Interviewer: The target is a nucleotidyltransferase from Myxococcia, possibly just one domain of it.

Target sequence: MSEIELIRRLIETKVEFVVVGGFAAITHGATRLTQDLDVCASFSEENLERLLAALSGIHPHFRAPARRPLPQRAQELAGYRNLYLETDLGDLDLLGEISGLGPYEVVRSRAVTVSLWCLPVPVLEIDALIEAKRALGRAKDLDVVQELEAVRAKLRGR

Starting minibinder: QNYPATIYLYIRKDKDGKPYPVLSVEFNKDAPAAFYEYFEFNKEYGRYDVIIDDTYDEVKEEGQMLADMFNVKFEVKEDEN

Modelled complex:
């Protein structure tokens, strides 16, 4: 529920983003539980300004170290490559690049629009999700790849 | 591949000989100012240090998370004994 409200805010403020990770897998039919919203986003100053507007009023802060409040000006975010945030609506991770895929512009080109609760949500397509997990290459990531391959096979049978 | 900085985690001893974990970065002109805002400059060592009053494992996790936020390298060093 909270994830949809976070997504709604991102869409309404026109943040450039793509849903990735566990929530993206769920939108394609995976059954994993997830509590975090992971997105790939442009880290341009303009997009970070939109992000700050999207998170206004829900008290965003960094999860570690020291749980600092998120700065209120995009210029203060210069140099960050990822933002790992906690908000009143739940955790939000923003990634500037996806291992195995590349920067936001490439990730955006691999996105499909999924209708979630009447919202047009950009979500990383399943082949790209599999590619990203394989690039990480750890044993736990390979288990996730097997689940995603099963999901992909099911989608193609439609 | 080329990291703009490296965070080092190692054990340092205070004036009473008590061990504590330190996250440390050597001075590096290429790292962004926002990264260094997490550290305090230590004139004695010529490094940026942060001391988190927490267990070694918790400091290690926090150090890795900070490194990931800026795409800098994270290394665990041998004890200074």
């Amino acid at each position: 529920m909270s994830e949809i409200e976070l997504i709604r805010r991102l869409i309404e403020t026109k943040v450039e983003f793509v849903v990735v990770g566990g929530f993206a897998a769920i939108t394609h039919g995976a059954t994993r539980l997830t509590q975090d919203l992971d997105v790939c986003a442009s880290f341009s100053e303009e997009n970070l300004e939109r992000l700050l507007a999207a998170l206004s009023g829900i008290h965003p802060h960094f999860r570690a170290p020291a749980r600092r409040p998120l700065p209120q000006r995009a210029q203060e975010l210069a140099g960050y490559r990822n933002l790992y945030l906690e908000t009143d609506l739940g955790d939000l991770d923003l990634l500037g690049e996806i291992s195995g895929l590349g920067p936001y512009e490439v990730v955006r080109s691999r996105a499909v629009t999924v209708s979630l609760w009447c919202l047009p949500v950009p979500v990383l397509e399943i082949d790209a999700l599999i590619e990203a997990k394989r690039a990480l290459g750890r044993a736990k990531d390979l288990d996730v790849v097997q689940e995603l391959e099963a999901v992909r096979a099911k989608l193609r049978g439609r | 591949q080329n990291y703009p900085a490296t965070i080092y985690l190692y054990i340092r001893k205070d004036k009473d000989g008590k061990p504590y974990p330190v996250l440390s970065v050597e001075f590096n002109k290429d790292a962004p100012a926002a990264f260094y805002e997490y550290f305090e400059f230590n004139k004695e060592y010529g490094r940026y240090d942060v001391i988190i009053d927490d267990t070694y494992d918790e400091v290690k996790e926090e150090g890795q998370m900070l490194a990931d936020m800026f795409n800098v390298k994270f290394e665990v060093k041998e004890d200074e004994n």

Designer: All structures and binding outcomes here are computational estimates, and none has been measured.

Interviewer: The first step is Y38F/L66I/M69F. What do those binder residues touch?

Designer: On the target, Tyr38 contacts Pro65 and Arg68 and hydrogen-bonds to Tyr80, while Leu66 meets Pro65. Met69 lies against Phe62, Tyr80 and Tyr84, bonding backbone to backbone with Arg81 and Asn82. The variant ranks far worse, with no reliable pose. Losing the tyrosine hydroxyl or replacing flexible methionine with a rigid ring could be responsible.

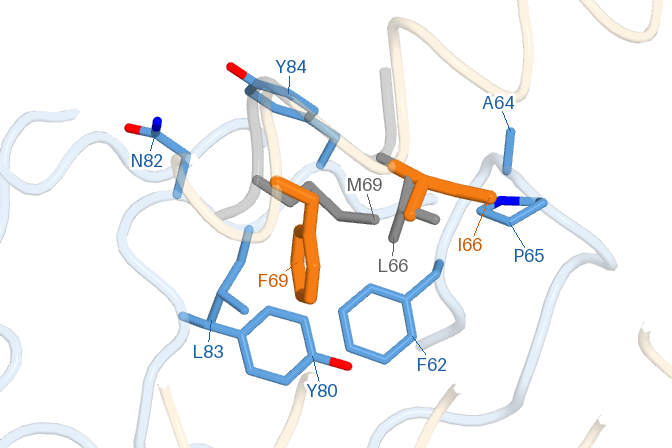
M69F and L66I overlaid near target Phe62, Pro65 and Tyr84, with old side chains gray, new ones orange and target residues blue. Only one of the repeated predictions is pictured each time, with dashes for its possible hydrogen bonds; some don't hold up in repeat predictions, and the text doesn't count them.

Interviewer: What about A34V/M69K/F70V?

Designer: Besides Met69, this changes Ala34, which touches target Tyr80, and Phe70, which covers target Gly79 and Tyr80. Predicted affinity decreases sharply, and the binder's placement is uncertain. A charged lysine may suit methionine's aromatic surroundings poorly, though the mutations are not separated here.

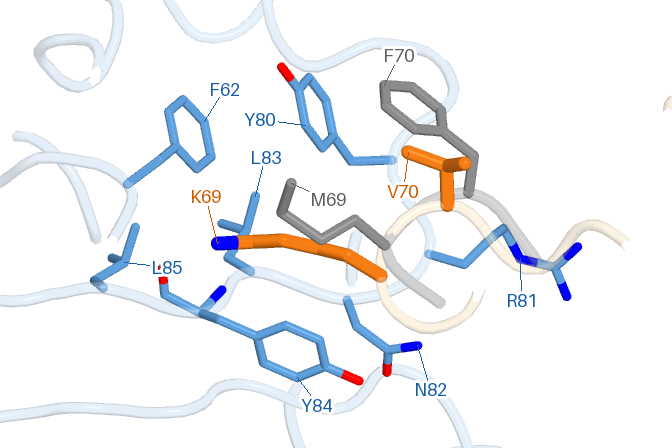
M69K and F70V overlaid near target Phe62, Tyr80 and Tyr84.

Interviewer: And A34V alone?

Designer: Exchanging the helix 1 alanine beside target Tyr80 is computed to be unfavorable. No trustworthy pose emerges, but branched valine may be too bulky there.

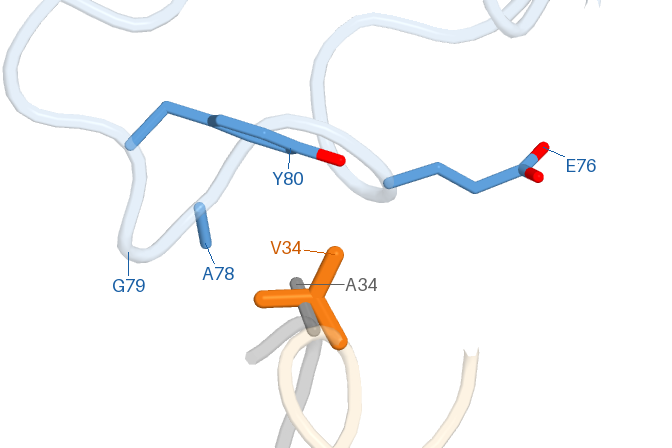
A34V with target Ala78, Gly79 and Tyr80.

Interviewer: How does A34S/Y38W/M65I do?

Designer: Ala34 and Tyr38 both meet target Tyr80, and Met65, in helix 2, rests on target Ala64 and Tyr84. This variant is far superior by the score and becomes the template, the design that further mutations build on.

Ser34 still touches Tyr80 and adds a hydrogen bond to the target's Ala78 backbone. Trp38 keeps the Tyr80 hydrogen bond, covers target Phe62, Pro65 and Arg68, and bonds to Arg68 through its own backbone. Ile65 retains only Ala64. Elsewhere, binder Tyr3 gains hydrogen bonds to target Arg81 and the Gly79 backbone. The broader ring and added bonds probably help, but no mutation can take sole credit.

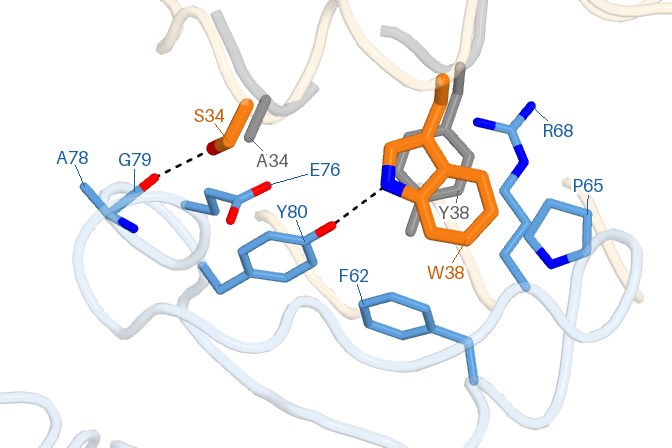
Y38W and A34S with target Phe62, Pro65, Arg68, Ala78 and Tyr80.

Interviewer: Next comes E37L/L66R/N71D.

Designer: The backbone of binder Glu37 bonds to target Arg68, Leu66 contacts target Pro65, and Asn71 touches target Arg81 and hydrogen-bonds to Asn82. The combination ranks much worse and has no dependable pose. Putting a charge into leucine's nonpolar contact is one possible cause.

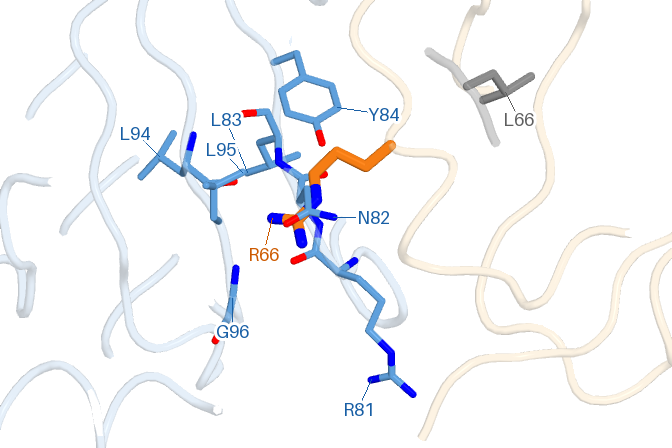
L66R overlaid near target Arg81, Asn82 and Tyr84.

Interviewer: What does E37A do?

Designer: Glu37, in helix 1, contacts target Arg68 only through its backbone. Predicted affinity decreases steeply. Ala37 keeps that bond and binder Ile65 picks up target Tyr84, but binder Tyr3 loses its hydrogen bonds and its packing against target Arg81. The local contacts don't explain this.

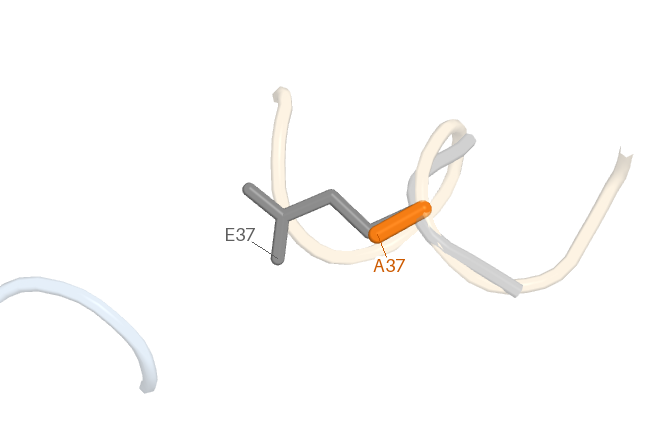
E37A, with no target residue close enough to be drawn.

Interviewer: And F70I?

Designer: Phe70, in helix 2, spans target Gly79 and Tyr80. The mutation is computed to be highly unfavorable. Ile70 reaches only Tyr80, and Tyr3 again loses its hydrogen bonds. New contacts from binder Phe35 to target Gly79 and Tyr80, and from Met69 to target Leu83, don't compensate. A flat ring probably fits over glycine better than a branched chain does.

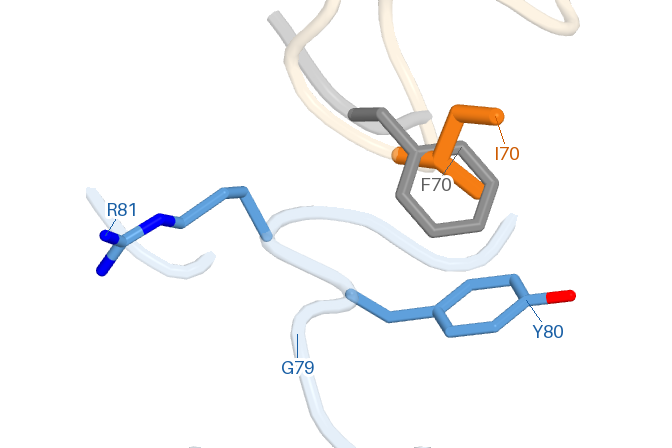
F70I with target Gly79, Tyr80 and Arg81.

Interviewer: What happens with I52R?

Designer: Ile52 sits in a binder loop against target Pro65. The variant is inferior by the score. Arg52 only grazes target Pro65 and Ala66, and Tyr3's hydrogen bonds disappear, although Ile65 gains target Tyr84. Proline's nonpolar ring likely prefers a compact hydrophobic partner.

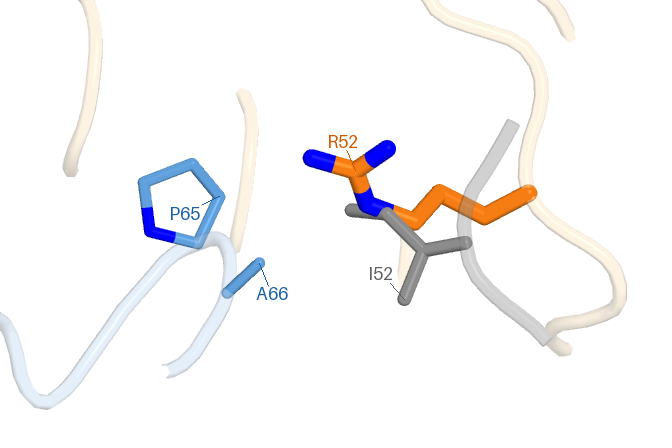
I52R with target Pro65 and Ala66.

Interviewer: Take E62V/I65F/F70D.

Designer: All three lie in helix 2. Glu62 contacts target Ala64 and Pro65, Ile65 meets Ala64, and Phe70 covers Gly79 and Tyr80. The result ranks far worse, with no convincing placement. Aspartate would be a poor substitute for the ring's packing, though either other mutation may contribute.

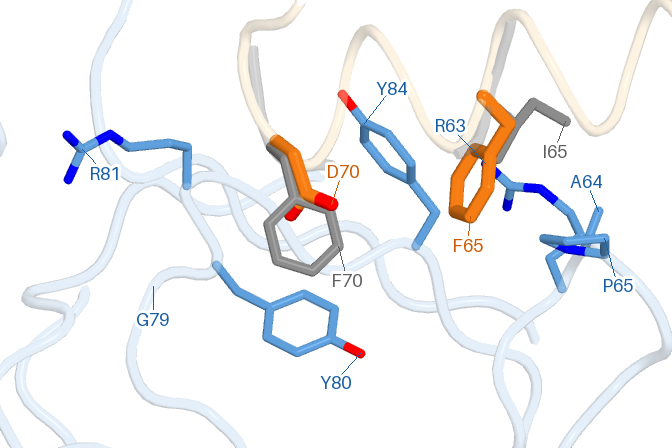
F70D and I65F overlaid near target Ala64, Gly79 and Tyr80.

Interviewer: How about Y3L/M69F/F70W?

Designer: Binder Tyr3 touches and hydrogen-bonds to target Gly79 and Arg81. Met69 nestles among target Phe62, Tyr80, Asn82 and Tyr84, with Phe70 alongside on Gly79 and Tyr80. Predicted affinity decreases greatly, and the pose is unresolved. Leucine has no hydroxyl to offer, and two enlarged neighbors may crowd the interface.

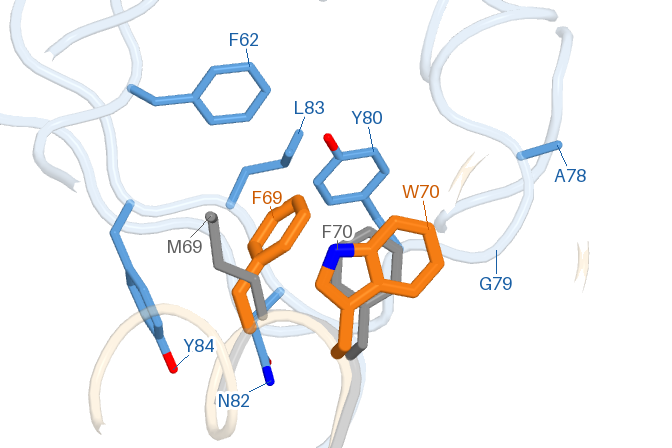
M69F and F70W overlaid near target Phe62, Gly79, Tyr80 and Tyr84.

Interviewer: What does W38Q change?

Designer: It replaces the ring that covers target Phe62, Pro65 and Arg68 and bonds to Tyr80. By the score, it is far inferior. Gln38 hydrogen-bonds to Arg68 and Tyr80, but the packing is gone, as are Tyr3's hydrogen bonds. Polar contacts alone seem insufficient here.

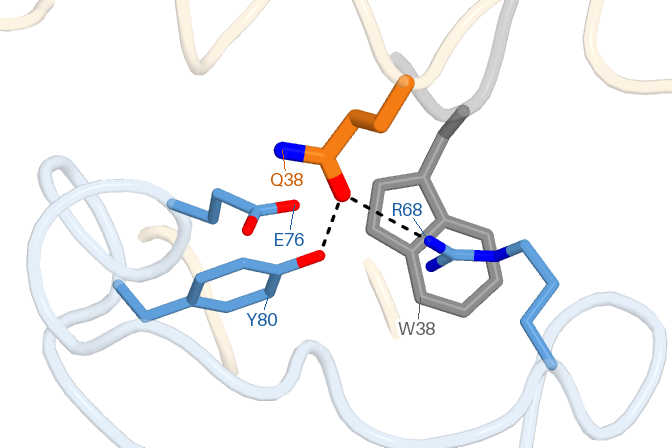
W38Q with target Arg68, Glu76 and Tyr80, the old binder overlaid on the new pose.

Interviewer: And W38L/I65V/N71H?

Designer: Along with that tryptophan, this alters Ile65 on target Ala64 and Asn71 beside target Arg81 and Asn82. It is computed to be strongly unfavorable, without a credible pose. Leucine is smaller than tryptophan and its side chain cannot bond to Tyr80, which may be part of the cause.

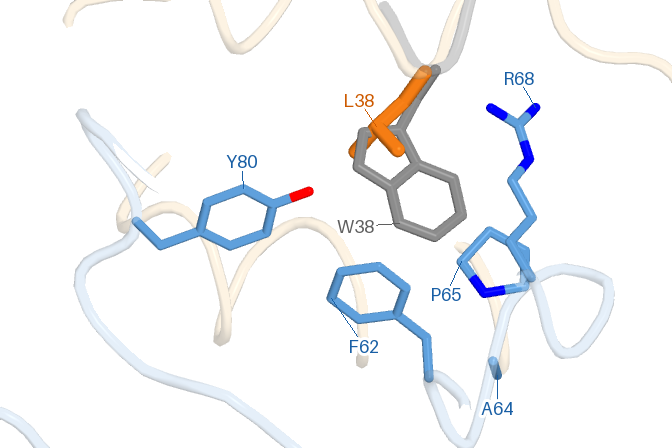
W38L overlaid near target Phe62, Pro65, Arg68 and Tyr80.

Interviewer: How does E37G fare?

Designer: This strips the side chain from the residue whose backbone bonds to target Arg68. It ranks much worse, and no firm pose is found. Glycine can loosen a helix, but helix-friendly alanine also fares badly, so glutamate itself may matter, perhaps through its charge.

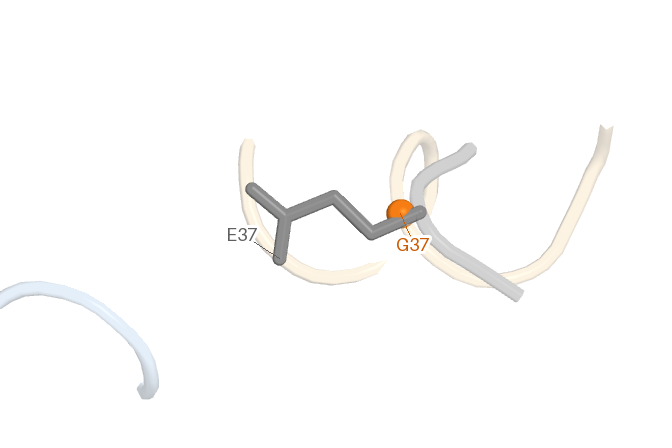
E37G overlaid on the template's pose, with no target residue near enough to be drawn.

Interviewer: What about W38F?

Designer: Trp38 both packs against the target's Phe62, Pro65 and Arg68 and hydrogen-bonds to Tyr80. With phenylalanine, predicted affinity decreases sharply and the placement is unreliable. Taken with glutamine, this suggests the position needs both a broad ring and a hydrogen-bonding group, which tyrosine and tryptophan each supply.

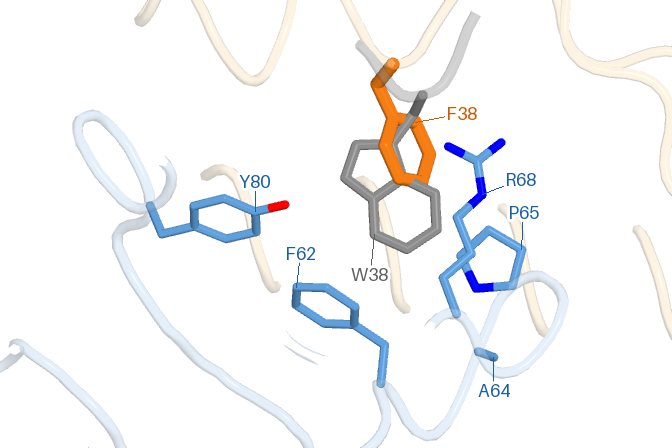
W38F overlaid near target Phe62, Pro65, Arg68 and Tyr80.

Interviewer: Then there is I52G/D68S/F70R.

Designer: Ile52 touches target Pro65, and Phe70 covers Gly79 and Tyr80. Binder Asp68 lies against target Tyr84 and bonds to Asn82 through its own backbone. The variant is greatly inferior by the score, with no settled pose. Giving up two hydrophobic side chains plausibly hurts, though their shares are unknown.

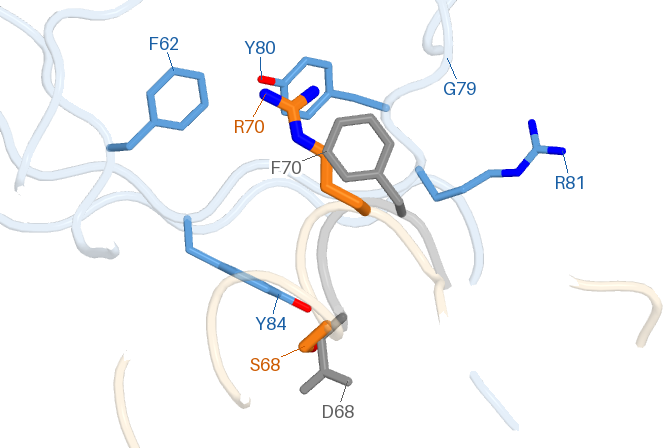
F70R and D68S overlaid near target Gly79, Tyr80 and Tyr84.

Interviewer: And V50L?

Designer: Val50, on the binder's fourth strand, has no consistent contact with the target. The variant ranks better and becomes the template. Leu50 reaches target Pro65, so its extra length probably extends the hydrophobic cover around that ring.

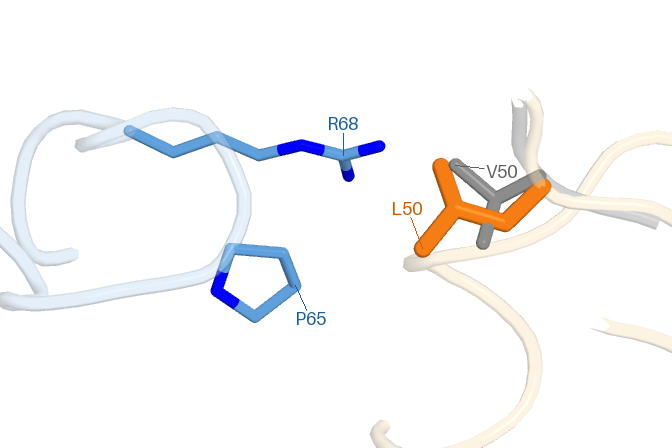
V50L with target Pro65 and Arg68.

Interviewer: Which design comes out best overall?

Designer: The one carrying A34S/Y38W/V50L/M65I. It ranks far better than the start, and its interface is predicted with confidence.

Final sequence: QNYPATIYLYIRKDKDGKPYPVLSVEFNKDAPASFYEWFEFNKEYGRYDLIIDDTYDEVKEEGQILADMFNVKFEVKEDEN

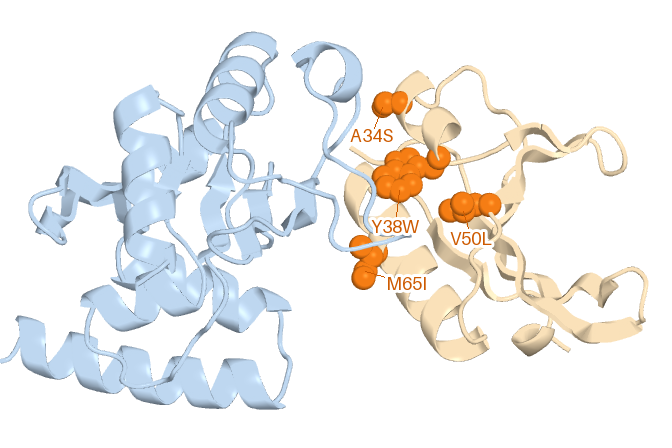
The final complex, with the target pale blue, the binder pale orange and side chains that differ from the start as orange spheres.

Interviewer: So what does this target want from a binder?

Designer: The predictions favor covering two target loop patches. Around Pro65, they favor hydrophobic binder residues such as Leu50, Ile52 and Leu66, with Ile65 on neighboring Ala64. Around Gly79 and Tyr80, they favor Phe70's flat ring, a small residue like Ser34 that can bond to the target backbone, and Tyr3 reaching Gly79 and Arg81. Binder Trp38 bridges the patches with both packing and a hydrogen bond.

Met69 sits among the target's aromatics and pairs with its backbone, while Asp68 and Asn71 bond to target Asn82, though none of these three is changed alone. Glu37 is worth keeping, for reasons the contacts leave unclear. The predictions argue against valine at binder position 34, alanine or glycine at 37, glutamine or phenylalanine at 38, arginine at 52 and isoleucine at 70.